Student: The target is an ArnR1-like winged helix-turn-helix domain-containing protein from Methanocella.

Target sequence: MQRKAILLFSDTMAEATVEEKIASYISGNVKRKQILDVLHKNGSETFDSLRKLTRTPKLMLEKVLKDMEEKDVIVRDGDTFTLTENGKKAANVLPKQSTRSGSSRFDANIRREI

Starting minibinder: SNNFSAATRRIIAPILRPATRRILRSNDGDGDDARDRRETARPILGMIRNGEVEFALEMYLKVIAS

Tutor: All structures and binding outcomes here are computational predictions, not measurements.

Student: The first design makes the binder swaps E39Q, T40F and K62Y. E39 touches target P57, T40 touches target M60, and K62 lies against target L59 while forming a salt bridge with target E62. What happens?

Tutor: Predicted binding is greatly reduced, and no reliable complex emerges. Losing the salt bridge or crowding the interface with aromatic rings could be responsible.

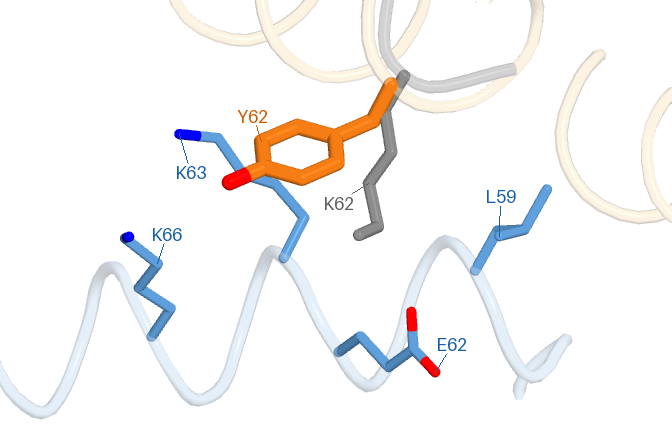
K62Y overlaid on the starting pose, with the old side chain gray, the new one orange, and target L59, E62, K63 and K66 blue. Dashes in these pictures mark polar contacts in a single prediction; the discussion ignores those that don't recur across predictions.

Student: What about T20L, F55E and M59V? T20 has no steady contact, F55 rests on target K63, V64 and D67, and M59 on target L59, M60 and K63.

Tutor: This scores far below the start, with no dependable pose. Glutamate puts a negative charge near target D67, and valine shortens a hydrophobic contact; either might hurt.

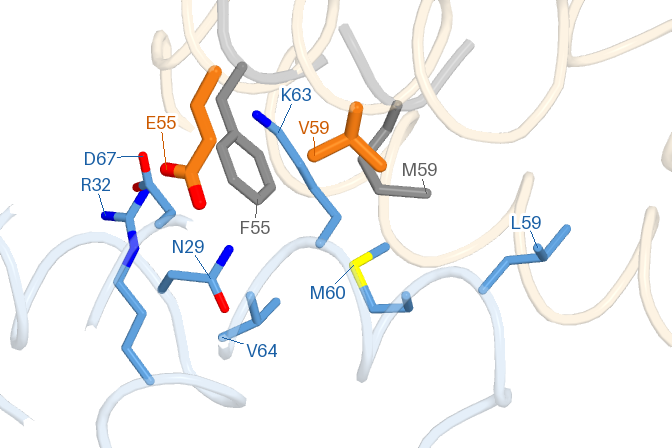
F55E and M59V on the starting pose, near target L59, M60, K63, V64 and D67.

Student: And S1A, M47R and E58K? S1 has no regular partner, M47 touches target M60, and E58 forms a salt bridge with target K63.

Tutor: A large predicted loss, leaving the binder's placement uncertain. Both new positive charges may be repelled by this lysine- and arginine-rich surface.

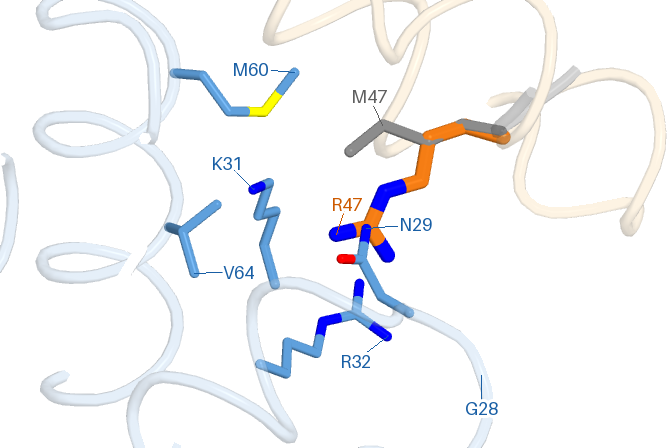
M47R on the starting pose, near target K31, R32 and M60.

Student: Next come S26A, P43A and S66Q. S26 lacks a steady contact, P43 in the second helix meets target M60, and terminal S66 meets target L59.

Tutor: Predicted binding is improved, so this becomes the parent sequence, on which further swaps are made. The pose shifts: A43 touches target P57 and M60, F55 gains target N29 and K31, and Q66 has no steady partner. Replacing proline plausibly steadies the helix, though that swap isn't isolated.

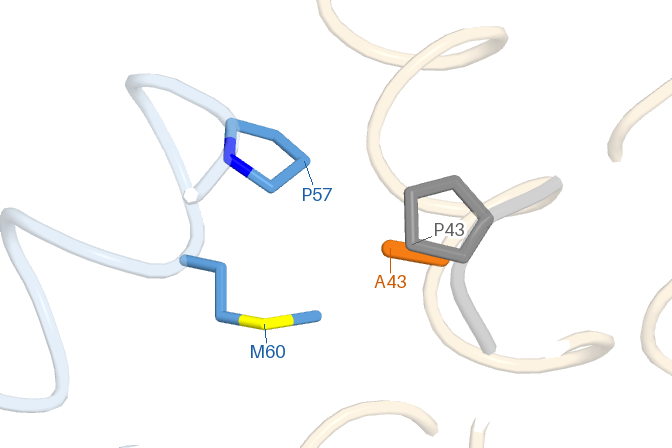
P43A in the new pose, beside target P57 and M60.

Student: How do R37K, T40I and M59V fare? R37 grazes target L59, T40 grazes target P57, L59 and M60, and M59 sits against target M60.

Tutor: They come out far behind in the prediction, without a trustworthy pose. Isoleucine and valine branch near the backbone and may fit poorly around target M60.

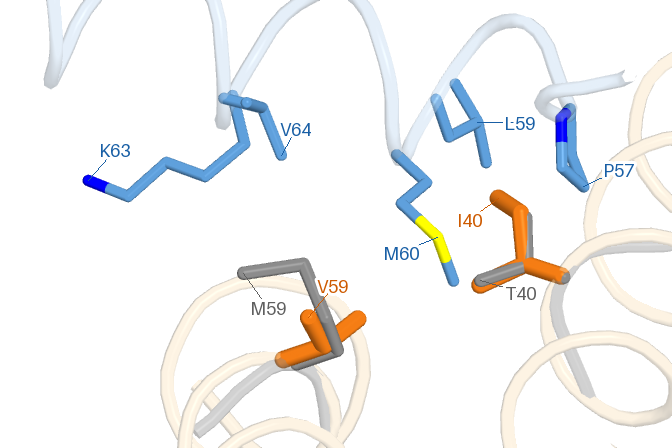
T40I and M59V on the parent pose, around target P57, L59 and M60.

Student: What does M47N do alone? That methionine leans on target M60.

Tutor: Predicted affinity falls. N47 only brushes target M60, and the binder shifts, losing a salt bridge from E39 to target R51. The shorter, polar side chain probably covers the target's methionine less well.

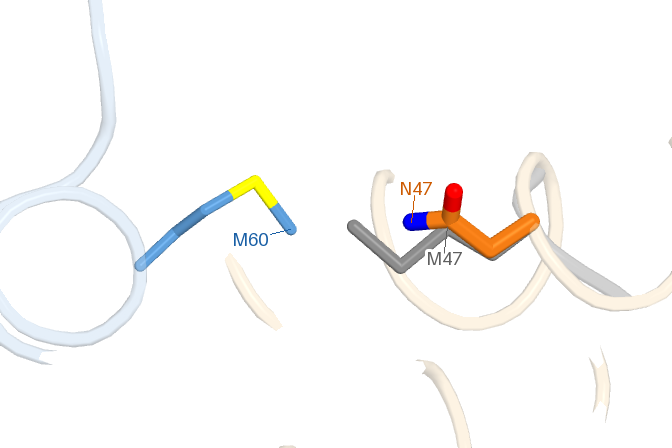
M47N in the new pose, beside target M60.

Student: Consider R37I, F55H and M59Y. R37 skims target L59, F55 contacts target N29, K31, M60 and V64, and M59 shares target M60.

Tutor: That design scores far below the parent sequence and has no clear binding pose. Histidine is more polar than phenylalanine, and tyrosine bulkier than methionine, so hydrophobic packing may suffer.

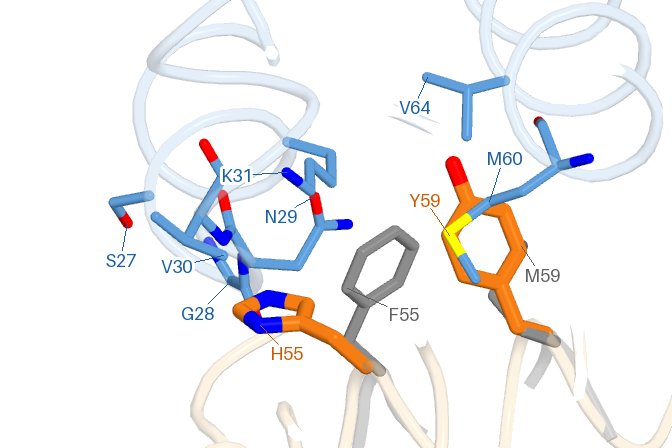
F55H and M59Y on the parent pose, near target N29, K31, M60 and V64.

Student: What about T40L? The threonine only just reaches target P57, L59 and M60.

Tutor: It comes out ahead in the prediction and joins the parent sequence. L40 settles against target L59 and M60, probably because a longer nonpolar side chain reaches these hydrophobic neighbours more fully.

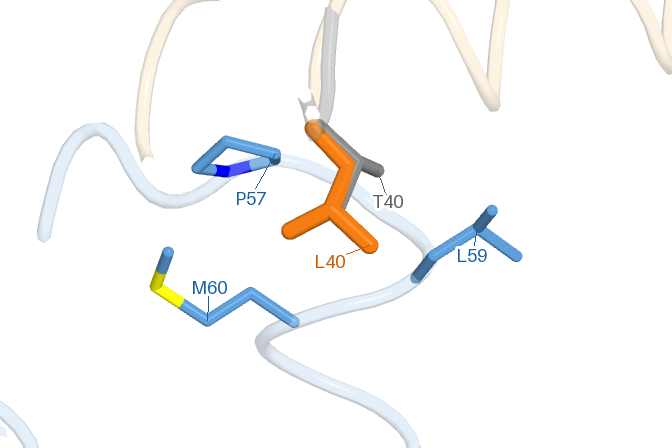
T40L in the new pose, with target P57, L59 and M60.

Student: Now N50Y, F55V and E58L. N50 has no stable contact, F55 touches target N29, K31, M60 and V64, and E58 pairs with target R32 while lying near target D67.

Tutor: Predicted affinity falls sharply, and the complex is unresolved. Losing the ring and the salt bridge may outweigh any relief of repulsion from target D67.

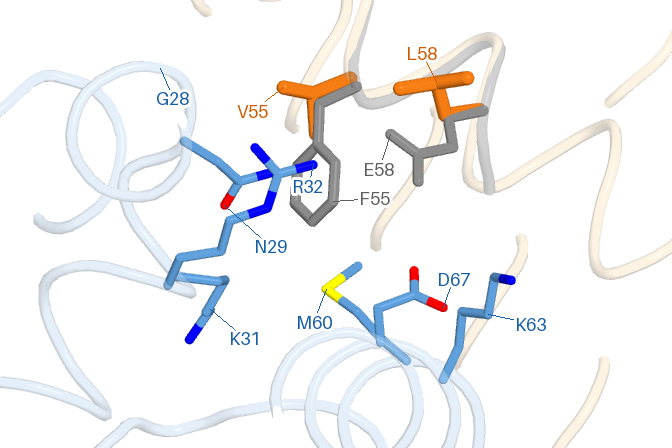
F55V and E58L on the parent pose, near target N29, R32, M60 and D67.

Student: Does M47N behave differently with L40 present? M47 still touches target M60.

Tutor: The predicted loss is now large, with no reliable pose. The cost of trimming this contact seems to depend on the surrounding binder residues.

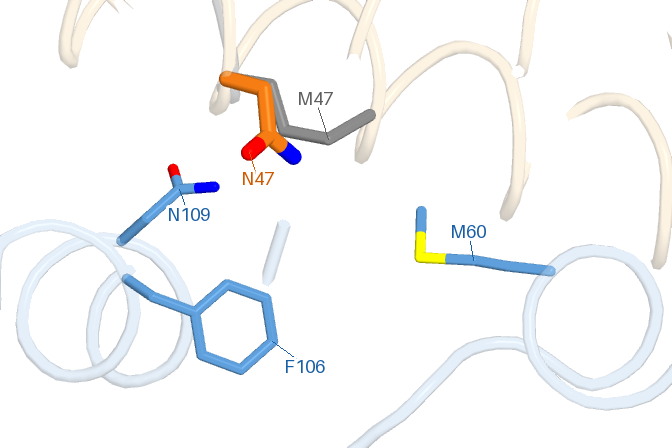
M47N on the parent pose, near target M60, F106 and N109.

Student: And D36K, R42Y and E58V? D36 forms a salt bridge with target K58 and touches target L59, R42 has no steady partner, and E58 pairs with target R32.

Tutor: Predicted binding is greatly reduced, and the binder finds no convincing position. Both salt bridges lose their acids, and K36 might repel target K58.

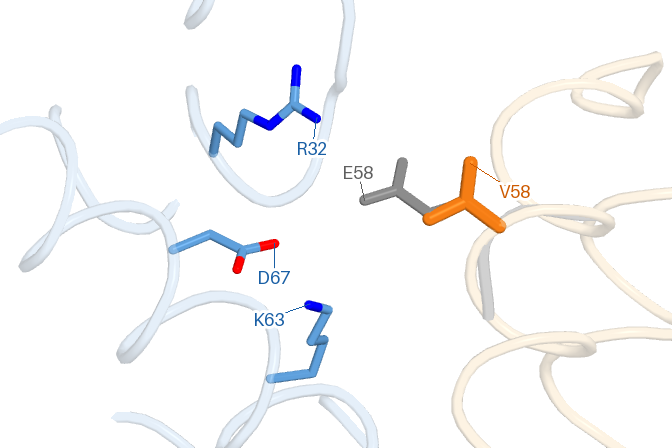
E58V on the parent pose, near target R32, K63 and D67.

Student: What about E39W alone? The glutamate pairs with target R51 and lies against target P57.

Tutor: It scores far below the parent sequence, with its placement uncertain. Tryptophan cannot replace the charge pairing and may be too bulky here.

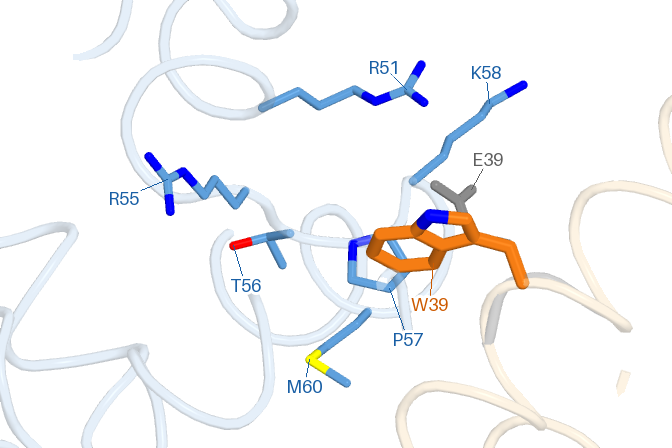
E39W on the parent pose, near target R51, R55 and P57.

Student: And D36F, replacing the aspartate that meets target K58 and L59?

Tutor: Another large predicted loss without a dependable complex. Despite the target's nearby leucine, this spot appears to suit a small acid better than a hydrophobic ring.

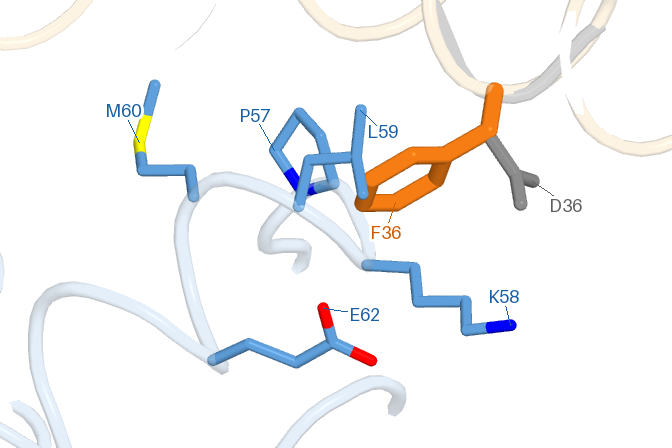
D36F on the parent pose, near target P57, K58 and L59.

Student: Next are D36N, N50M and F55Y. D36 meets target K58 and L59, N50 has no regular contact, and F55 sits among target N29, K31, M60 and V64.

Tutor: This comes out far behind in the prediction, with no credible pose. Even similar shapes may fail when a charge disappears or a hydroxyl enters a hydrophobic contact, but the swaps' effects can't be separated.

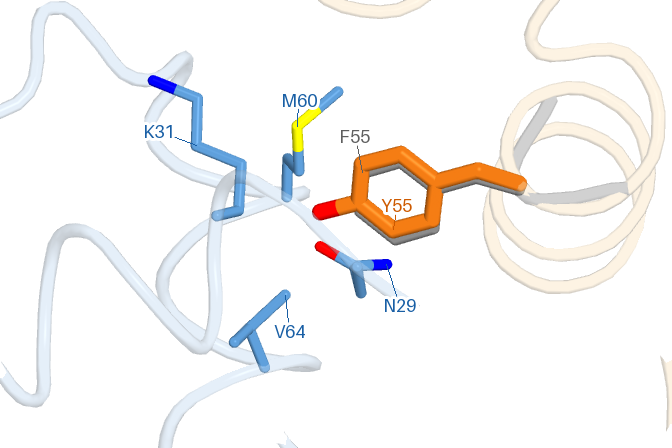
F55Y on the parent pose, among target N29, K31, M60 and V64.

Student: How about L40T, M47N and K62V? L40 touches target L59 and M60, M47 touches target M60, and K62 touches target K63.

Tutor: Predicted affinity rises, and all three enter the parent sequence. The pose shifts: V62 contacts target L59 and K63, while T40 and N47 make only glancing contacts. D36 trades its salt bridge for hydrogen bonds to the backbone of target K58 and L59. Only K62V separates this from the first M47N design, which fell behind, so valine makes the difference in that background, perhaps through compact packing on target L59.

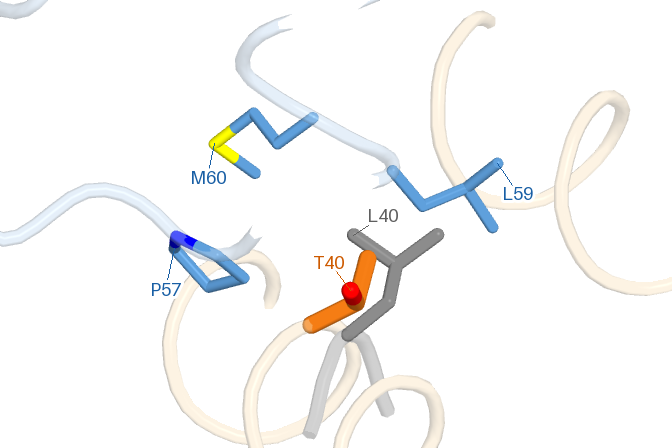
L40T beside target P57, L59 and M60.

Student: What does N47F do? The asparagine lightly brushes target N29 and M60.

Tutor: Predicted binding is essentially unchanged, so the parent sequence keeps N47. F47 reaches target N29, V30, K31, M60 and F106, but binder E52 loses its hydrogen bond to target N29, and A43 loses target P57. The gains and losses may cancel.

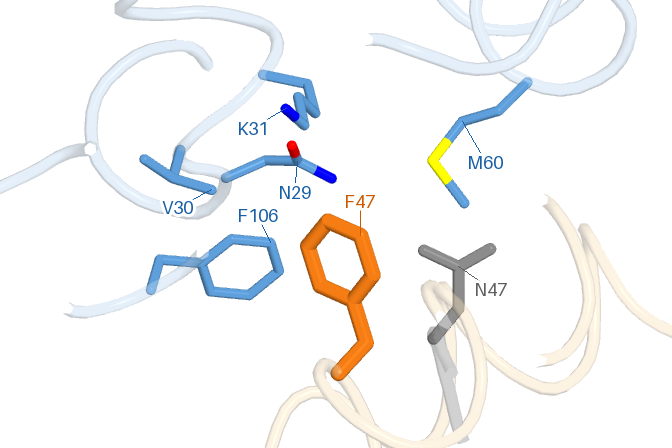
N47F among target N29, V30, K31, M60 and F106.

Student: And A43I, F55A and Q66F? A43 rests on target P57 and M60, F55 on target N29, M60 and V64, and Q66 now on target L59.

Tutor: Predicted affinity falls steeply, and no pose is trustworthy. Isoleucine may crowd a tight spot, while alanine probably leaves a gap where the ring sat.

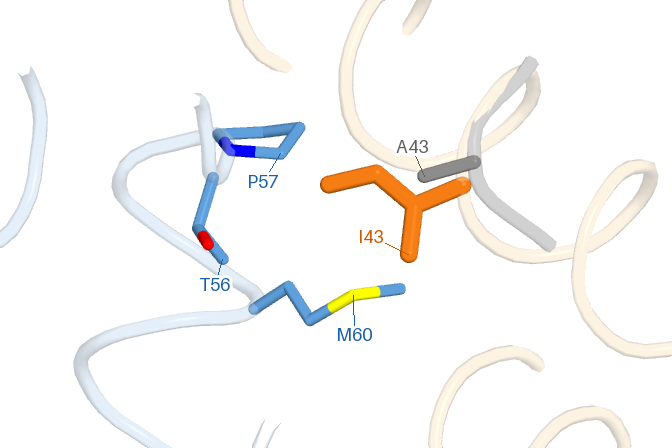
A43I on the parent pose, near target T56, P57 and M60.

Student: What about M59V by itself? This third-helix methionine spans target L59, M60 and K63.

Tutor: It brings a large predicted loss. V59 keeps only target M60, suggesting that methionine's flexible reach matters. This swap may also have hurt the earlier designs containing it.

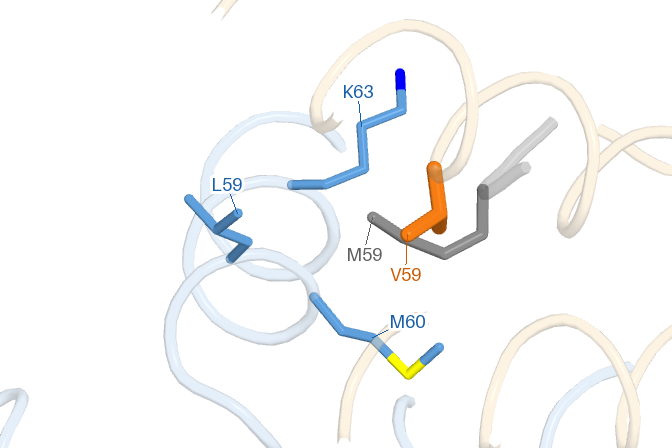
M59V beside target L59, M60 and K63.

Student: And E58Y? The glutamate now forms a salt bridge with target K63, close to target D67.

Tutor: It scores far below the parent sequence, with no reliable complex. The salt bridge may be worth more than the nearby repulsion costs, or tyrosine may simply not fit.

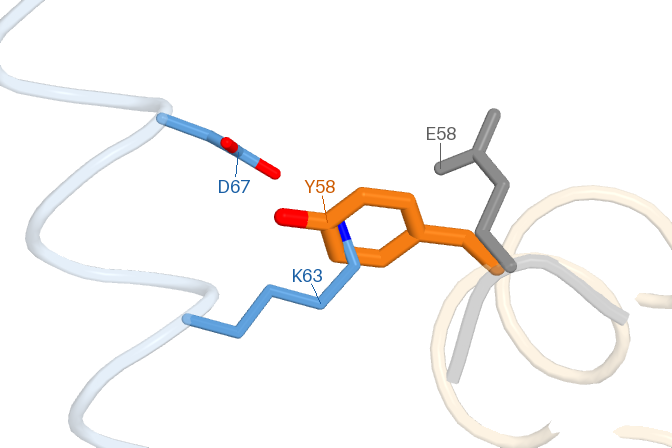
E58Y on the parent pose, near target K63 and D67.

Student: Which design is best overall?

Tutor: The one carrying S26A, P43A, M47N, K62V and S66Q. It scores far above the start, and its interface is predicted with confidence.

Final sequence: SNNFSAATRRIIAPILRPATRRILRANDGDGDDARDRRETARAILGNIRNGEVEFALEMYLVVIAQ

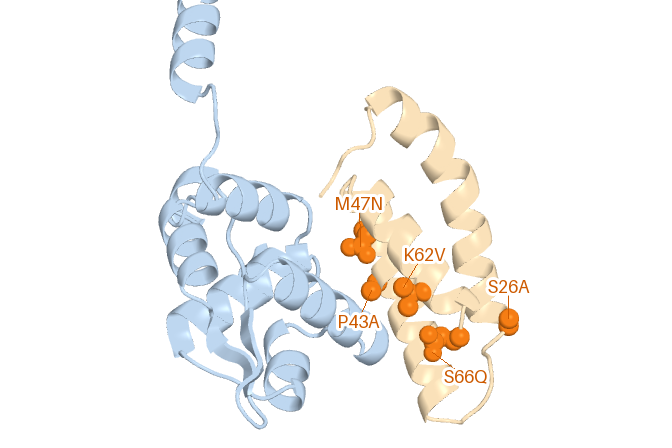
The final complex, with the target pale blue, the binder pale orange, and side chains that differ from the start as orange spheres.

Student: What does this target want from a binder?

Tutor: The predictions favor nonpolar cover over target P57, L59, M60 and V64, supplied by the binder's second and third helices. That means a long methionine at 59 and a compact valine at 62, and probably phenylalanine at 55 and a small alanine at 43, though those two change only alongside other swaps. Positions 40 and 47 depend on context: L40 helps in one background but is dispensable in another, and extra contacts from F47 bring no predicted gain.

Around that patch, the predictions favor acidic binder residues: D36 at the backbone of target K58 and L59, E39 beside target P57, and E58 paired with target K63. Binder E52 hydrogen-bonds to target N29 and V30, although no swap tests it. Avoid aromatic replacements at 36, 39 and 58 and valine at 59, and be wary of replacing F55 or adding positive charge opposite this basic surface.